User: What is the target, and where does the binder sit?

Target: MTISRATVQTDQPGRYILRLSKHWGHKFAVTFDNERSHIDLGDSICELVADSNALHVVLHAPDELTDELQVVIAEHLQRFAPRETQLSFVWTQDNEQGNLKA

Starting nanobody: EVQLVESGGGLVQPGGSLRLSCAASGFMFILYDMSWVRQAPGKGLEWIGRISDDDSTAYNPSLKSLVTISRDNSKNTLYLQMNSLRAEDTATYYCATTIYIGGDRYIMGYWGQGTTVTVSS

Predicted structure:
């Protein structure tokens, strides 16, 4: 399991939470409100968290799915952006394997 | 490993119909937009249409009345139904994953190897 994160600058984080949650809610188990979404993709979890001027995206996925799902999530969020708006995604990873806490 | 495998091609008479299949594996098909593309002998690639992960479709206007794209997410399979086939529809038909990149632009990701349709009397 890999945890990866992206912070997307936006004045409208709630737009993406609502639109992605409704879009995937037809196929997956989703719980959400105006500030957070939890999306269960099966082997992976996508979480969205609103901040005042940002959308925080957290992906929990197996290592082999991480790159794929980062692309899929970014594509879907870009789909929900206003036509003139290009979102910027910079993904960072926490730890890939063997993270033992003492 | 990602695989897209087209099937259902072959020889068909003018005026006939054919359904092509594209079997997907090695990725989360249910999350992807998919396209059909064809290439006639000696010609460039021609986009046929696209189906979104929510089943909405868009078609090449010149082919819109002749083709229907559908998908079955439970079988990881994409379909192309073609009707009223003509000699000019002779081509290799490919399926591909499709990625929206903003500004009404798309790029193709993974490609199949293609299936050949020959329309001949």
């Amino acid at each position: 399991m890999t945890i990866s994160r992206a912070t997307v600058q936006t004045d409208q984080p709630g737009r993406y939470i609502l639109r992605l949650s409704k879009h995937w809610g037809h196929k997956f188990a989703v719980t959400f409100d105006n500030e957070r979404s939890h999306i269960d993709l099966g082997d992976s979890i996508c979480e969205l968290v609103a901040d005042s001027n940002a959308l925080h995206v957290v992906l929990h996925a197996p290592d082999e799915l991480t790159d794929e799902l980062q692309v899929v999530i970014a594509e879907h969020l870009q789909r929900f952006a206003p036509r003139e708006t290009q979102l910027s995604f910079v993904w960072t990873q926490d730890n890939e394997q063997g993270n033992l806490k003492a | 490993e990602v695989q897209l495998v087209e099937s259902g091609g072959g020889l068909v008479q003018p005026g006939g119909s054919l359904r092509l299949s594209c079997a997907a594996s090695g990725f989360m098909f249910i999350l992807y937009d998919m396209s059909w593309v064809r290439q006639a002998p000696g010609k460039g690639l021609e986009w046929i249409g696209r189906i979104s992960d929510d089943d909405s479709t868009a078609y090449n206007p010149s082919l819109k009345s002749l083709v229907t794209i559908s998908r079955d997410n439970s079988k990881n399979t994409l379909y192309l139904q073609m009707n009223s086939l003509r000699a000019e529809d002779t081509a290799t038909y490919y399926c591909a994953t499709t990625i929206y990149i903003g500004g009404d632009r798309y790029i193709m990701g993974y490609w199949g190897q293609g299936t050949t349709v020959t329309v001949s009397s």

Model: The target is a DUF2218 domain-containing protein from Pseudomonas. The nanobody covers a mostly helical site, around target residues His23 to Phe28 and Leu65 to Arg79, and reaches Arg83 and Gln86 in a loop. All structures and binding changes here are computed predictions, not laboratory measurements. Numbering is sequential along each chain rather than by an antibody scheme, and each round is compared with the best design so far, the reference.

User: What does aspartate 104 to glycine do?

Model: Asp104, in the binder's CDR3 loop, forms a salt bridge with target Arg83. The mutation is expected to help and becomes the reference. Glycine only grazes Arg83, so contacts don't explain the gain; the loop may benefit from added backbone freedom.

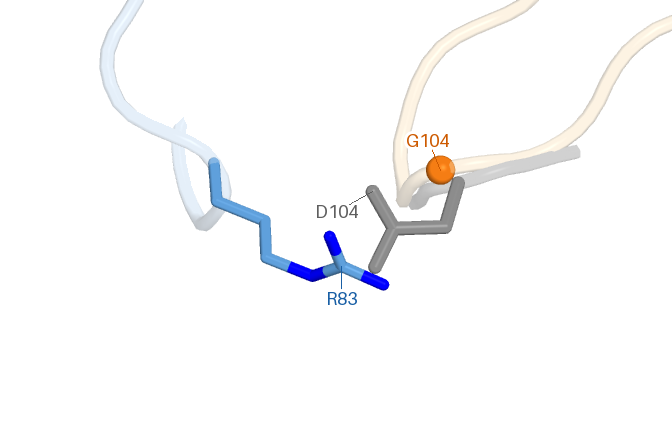
Aspartate 104 to glycine near target Arg83, with the old side chain gray, the new residue orange and the target blue. Throughout, dashed lines are the polar contacts of just the one model drawn; the text follows the consensus of the predictions, so the two can differ.

User: And aspartate 33 to arginine?

Model: Asp33, in CDR1, pairs with target Arg79 but lies near the negative Glu75. Arginine is expected to hurt, so the reference stands. It bridges to Glu75 while approaching the positive Arg79, probably trading one repulsion for another.

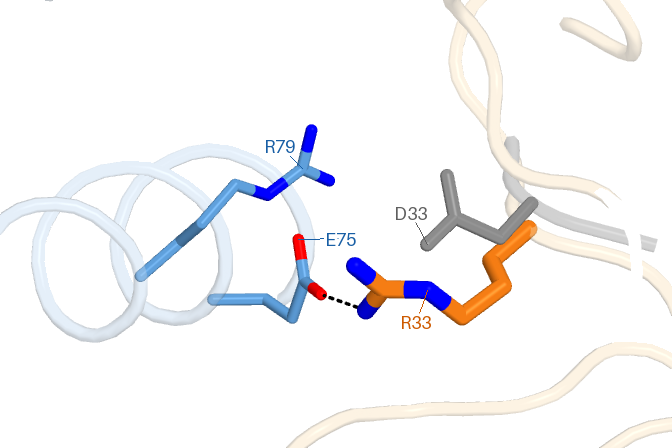
Aspartate 33 to arginine beside target Glu75 and Arg79.

User: What about isoleucine 30 to methionine?

Model: Ile30, in CDR1, rests against target Lys27 and Phe28, and its backbone hydrogen-bonds to Lys27. Little change is expected, and isoleucine stays. Methionine keeps the backbone bond and the Phe28 contact but no longer lies against Lys27.

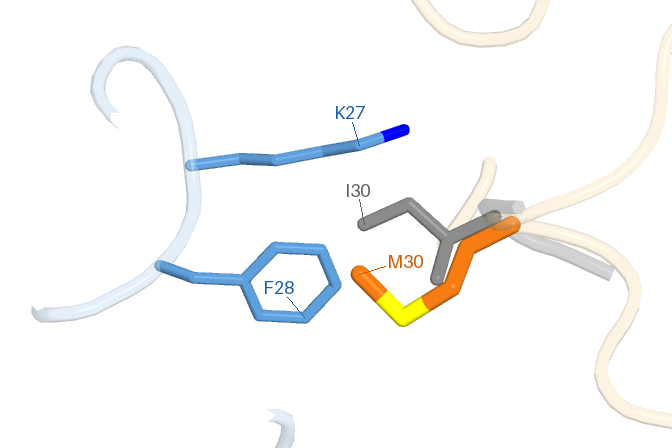
Isoleucine 30 to methionine beside target Lys27 and Phe28.

User: How does aspartate 33 to glutamine fare?

Model: Asp33 still sits between attraction to target Arg79 and repulsion from Glu75. Glutamine is expected to help and is carried forward. It hydrogen-bonds to Glu75 and lies against Arg79. A neutral amide likely suits these opposite charges because it repels neither.

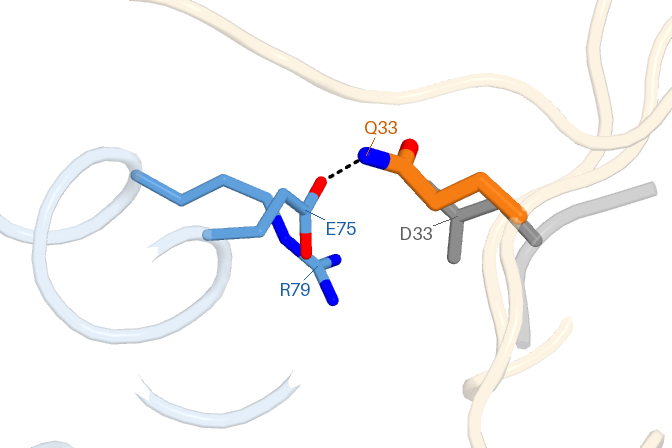
Aspartate 33 to glutamine beside target Glu75 and Arg79.

User: What does isoleucine 30 to methionine do on this reference?

Model: Here Ile30 touches target Lys27 and makes the same backbone bond, without reaching Phe28. This time the mutation is expected to help, and it joins the reference. Met30 keeps the bond and touches both residues, while binder Met28 gains contact with target Glu68. The value of methionine's flexible chain apparently depends on its surroundings.

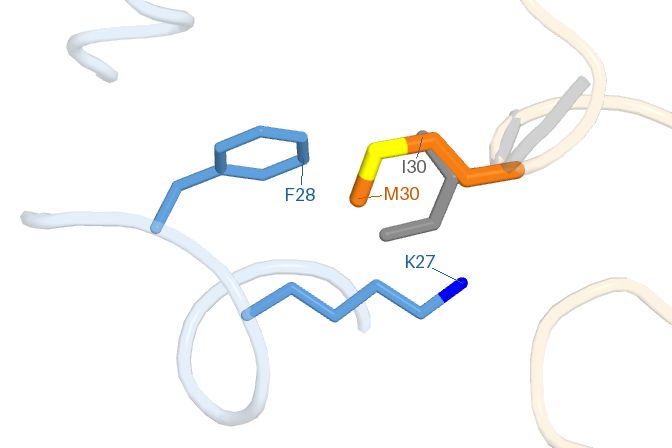
Isoleucine 30 to methionine with target Lys27 and Phe28.

User: And glycine 103 to lysine?

Model: Gly103, in CDR3, hydrogen-bonds to target Arg83, backbone to backbone. The expected effect is negligible, so glycine remains. Lysine keeps that bond, which needs no side chain, and adds no contact.

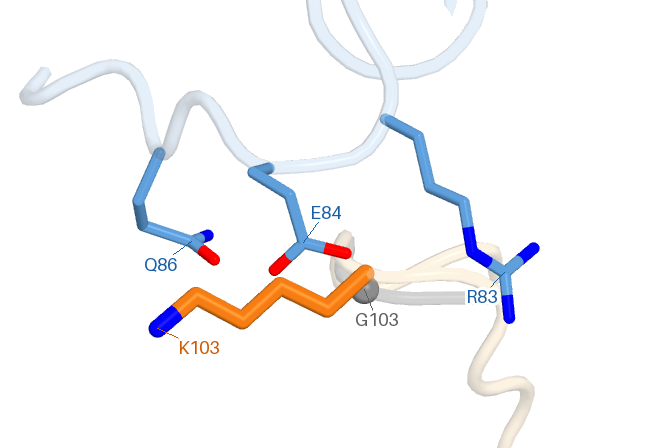
Glycine 103 to lysine near target Arg83, Glu84 and Gln86.

User: What about leucine 31 to valine?

Model: Leu31, in CDR1, nestles among the target's hydrophobic Trp24, Phe28 and Val72. Valine is expected to hurt and is dropped. It touches all three, and binder Asp53 gains a hydrogen bond to Trp24. However, target Glu68 loses a contact with binder Met28 and its bond to binder Tyr32, and binder Ser52 loses its bond to target Arg79. The shorter side chain may make the binder sit differently.

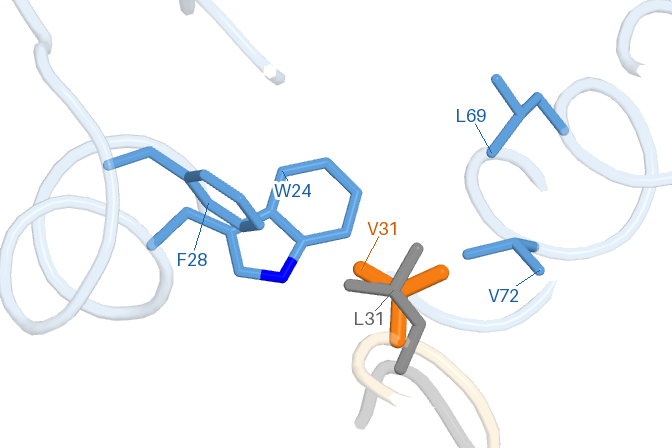
Leucine 31 to valine among target Trp24, Phe28, Leu69 and Val72.

User: What happens with isoleucine 99 to arginine?

Model: Ile99, in CDR3, leans on target Glu75. Binding is expected to stay much the same, and the reference holds. Arginine touches Glu75 without forming a salt bridge, while binder Tyr100 stops resting against it. Nearby opposite charges do not necessarily pair.

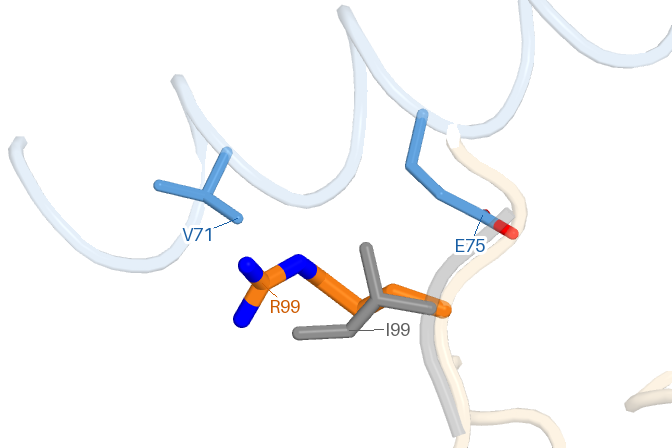
Isoleucine 99 to arginine near target Val71 and Glu75.

User: And tyrosine 100 to leucine?

Model: Tyr100, in CDR3, lies across target Glu75, Gln78 and Arg79, with a backbone hydrogen bond to Glu75. This is expected to hurt badly, so tyrosine stays. Leucine touches the same residues, but the backbone bond disappears, as does binder Ser52's bond to Arg79. The broad ring probably seats the loop against the helix.

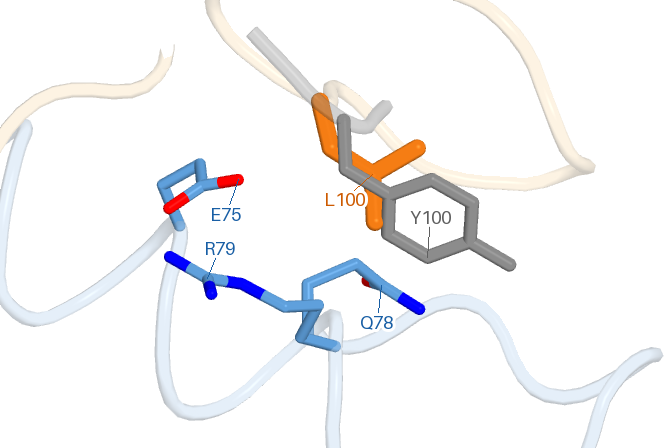
Tyrosine 100 to leucine against target Glu75, Gln78 and Arg79.

User: How about glutamine 33 to glutamate?

Model: Gln33 hydrogen-bonds to target Glu75 and touches Arg79. Glutamate is expected to hurt and is set aside. It gains a salt bridge to Arg79 but puts negative charge beside Glu75. Since the size barely changes, charge is the likely cause.

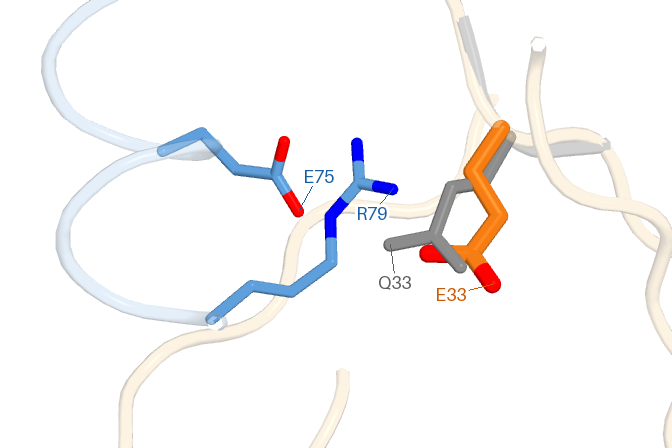
Glutamine 33 to glutamate beside target Glu75 and Arg79.

User: What does aspartate 54 to asparagine do?

Model: Asp54, in CDR2, rests against target His23. No real difference is expected, and aspartate is retained. Asparagine adds hydrogen bonds to target His23 and Lys27, while binder Ser52 loses its bond to target Arg79. The new bonds may merely replace bonds to water.

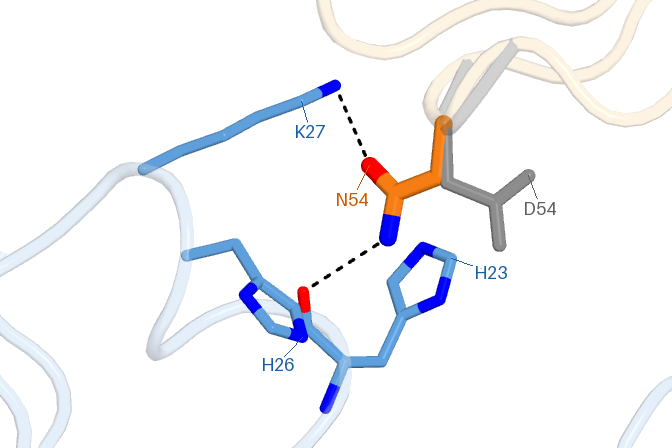
Aspartate 54 to asparagine near target His23, His26 and Lys27.

User: And glycine 104 to tryptophan?

Model: Gly104 only brushes target Arg83. The mutation is expected to hurt, so glycine stays. Tryptophan lies against Arg83, and binder Ser52's bond is lost. Both aspartate and tryptophan engage Arg83 more than glycine yet fare worse, suggesting that smallness or flexibility matters more here.

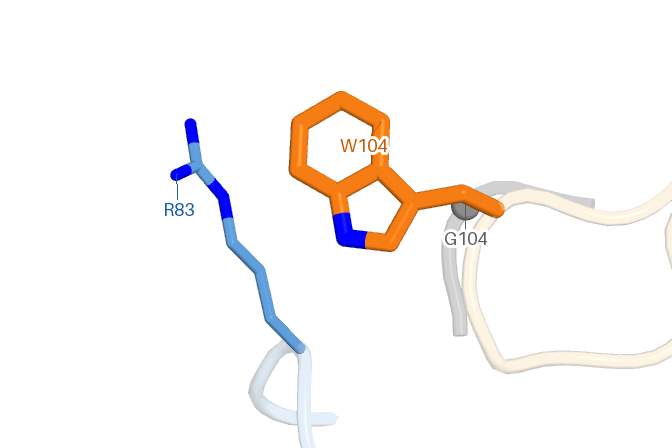
Glycine 104 to tryptophan near target Arg83.

User: What about isoleucine 101 to tyrosine?

Model: Ile101, in CDR3, hydrogen-bonds through its backbone to target Gln86. Tyrosine is expected to hurt and is not kept. The bond survives, so the contacts leave this result unexplained.

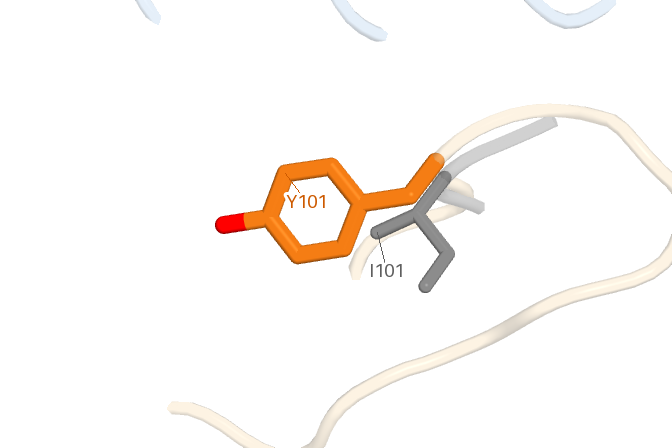
Isoleucine 101 to tyrosine, with no target residue close enough to draw.

User: How does glutamine 33 to histidine fare?

Model: Gln33 bonds to target Glu75 and leans on Arg79. Histidine is expected to hurt considerably, leaving the reference unchanged. It touches and hydrogen-bonds to both, but binder Ser52 loses its bond and binder Met28 a contact with target Glu68. A rigid ring may fit here only by disturbing its neighbors.

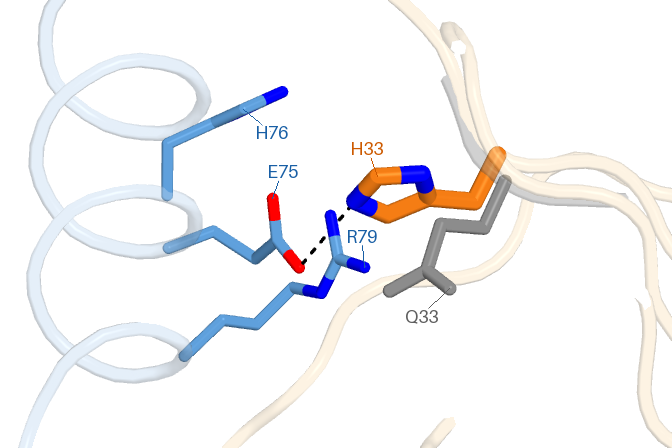
Glutamine 33 to histidine near target Glu75, His76 and Arg79.

User: And tyrosine 100 to isoleucine?

Model: Tyr100 spans target Glu75, Gln78 and Arg79, its backbone bonded to Glu75. The mutation is expected to hurt severely and is discarded. Isoleucine loses the Gln78 contact and the backbone bond, and binder Ser52's bond goes too. As with leucine, a branched aliphatic chain seems a poor substitute for the ring.

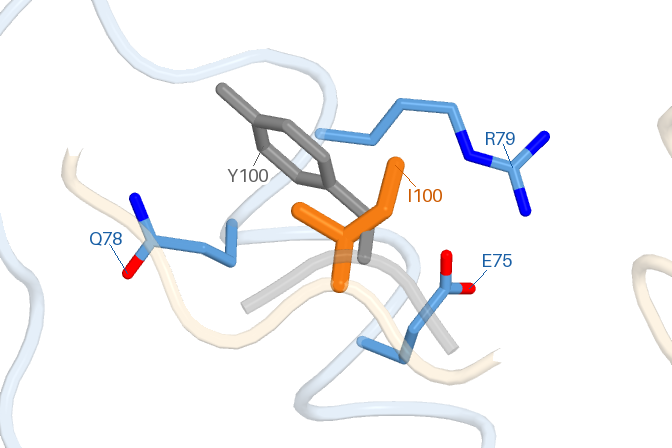
Tyrosine 100 to isoleucine near target Glu75, Gln78 and Arg79.

User: What happens with glycine 102 to serine?

Model: Gly102, in CDR3, makes only glancing contact with target Gln78 and Gln86. This round is expected to be neutral, so glycine remains. Serine hydrogen-bonds to Gln86 and binder Gly103 gains a bond to target Arg83, perhaps offset by binder Tyr100 no longer resting against target Glu75.

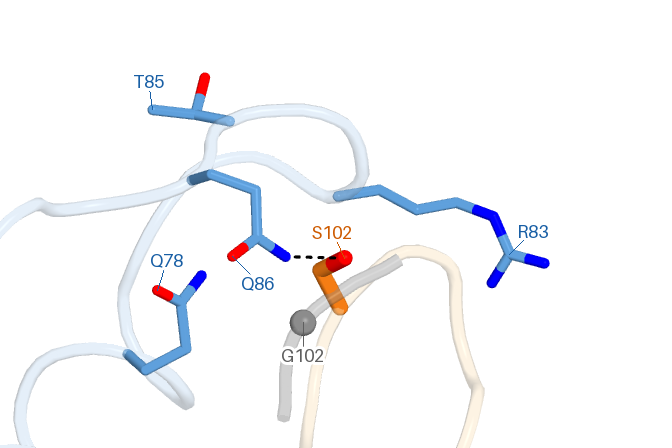
Glycine 102 to serine near target Gln78, Arg83, Thr85 and Gln86.

User: What about tyrosine 32 to histidine?

Model: Tyr32, in CDR1, touches target Glu68 and Val72 and hydrogen-bonds to Glu68. Expected binding hardly moves, and tyrosine stays. Histidine reproduces those contacts, suggesting that either polar ring serves. Binder Ser52's bond disappears here too, so that loss alone is unlikely to explain the setbacks in other rounds.

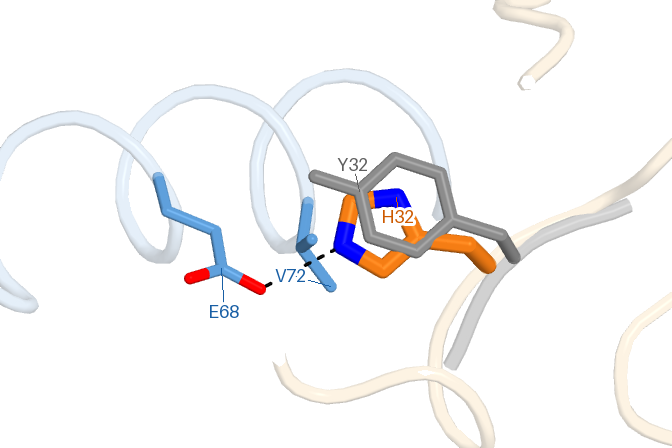
Tyrosine 32 to histidine beside target Glu68 and Val72.

User: And glutamine 33 to tryptophan?

Model: Gln33 links to target Glu75 by a hydrogen bond while touching Arg79. Tryptophan is expected to hurt greatly and is dropped. It keeps contact with Arg79 but loses the Glu75 bond, along with binder Ser52's bond. It is probably too bulky.

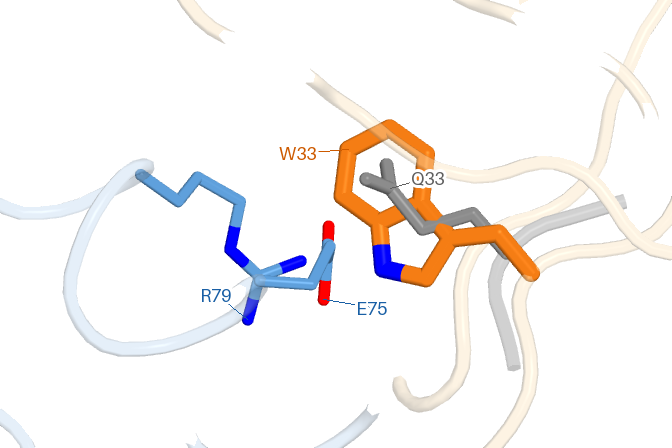
Glutamine 33 to tryptophan beside target Glu75 and Arg79.

User: How about glutamine 33 to tyrosine?

Model: Gln33 has the same contacts with target Glu75 and Arg79. This mutation is also expected to hurt a great deal, so glutamine stays. Tyrosine rests on Arg79 without bonding to Glu75, and binder Ser52 and Tyr100 lose their hydrogen bonds. Rings appear to fit this spot poorly.

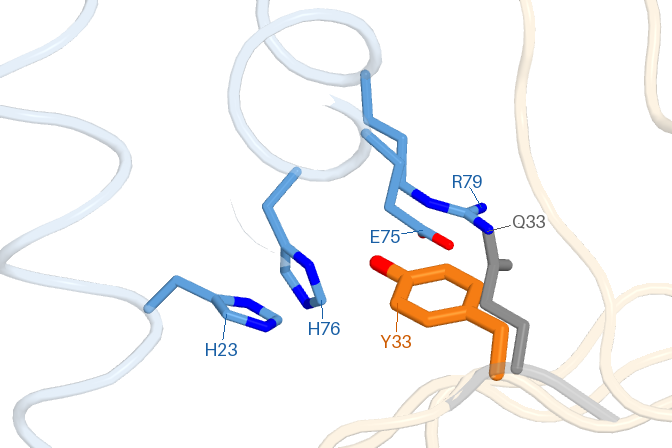
Glutamine 33 to tyrosine near target His23, Glu75, His76 and Arg79.

User: Which design is best overall?

Model: It combines isoleucine 30 to methionine, aspartate 33 to glutamine and aspartate 104 to glycine. Together they are expected to help greatly relative to the start, and the interface is predicted with confidence.

Final nanobody: EVQLVESGGGLVQPGGSLRLSCAASGFMFMLYQMSWVRQAPGKGLEWIGRISDDDSTAYNPSLKSLVTISRDNSKNTLYLQMNSLRAEDTATYYCATTIYIGGGRYIMGYWGQGTTVTVSS

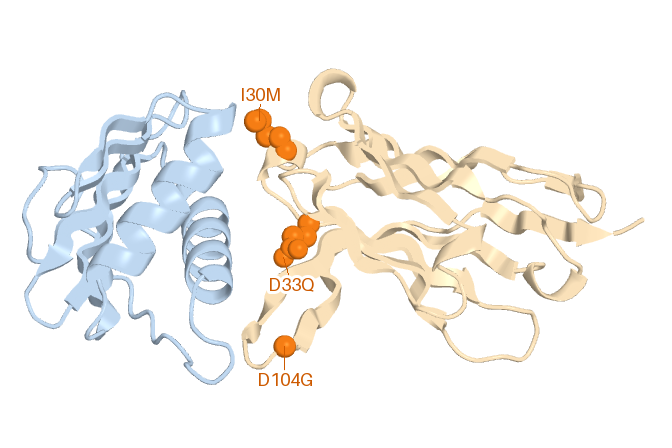
The final complex, with the target pale blue, the binder pale orange and side chains that differ from the start as orange spheres.

User: What does this target want from a binder?

Model: The predictions favor hydrophobic Met30 and Leu31 on the binder against the target's patch around Phe28, and a polar ring at binder position 32 beside target Glu68. Facing target Glu75 and Arg79, they favor neutral, flexible Gln33 and the broad ring of Tyr100. In CDR3 they also prefer glycine at 104 and isoleucine over tyrosine at 101, with backbone bonds reaching target Arg83 and Gln86. Binder Asp53 makes polar contacts with target His23, Lys27, His76 and Arg79, though no mutation tests it.

They argue most strongly against rings at binder position 33 and branched aliphatic chains at 100, and also against charge at 33, a shorter chain at 31 and bulk at 104. An extra salt bridge or hydrogen bond does not by itself improve predicted binding.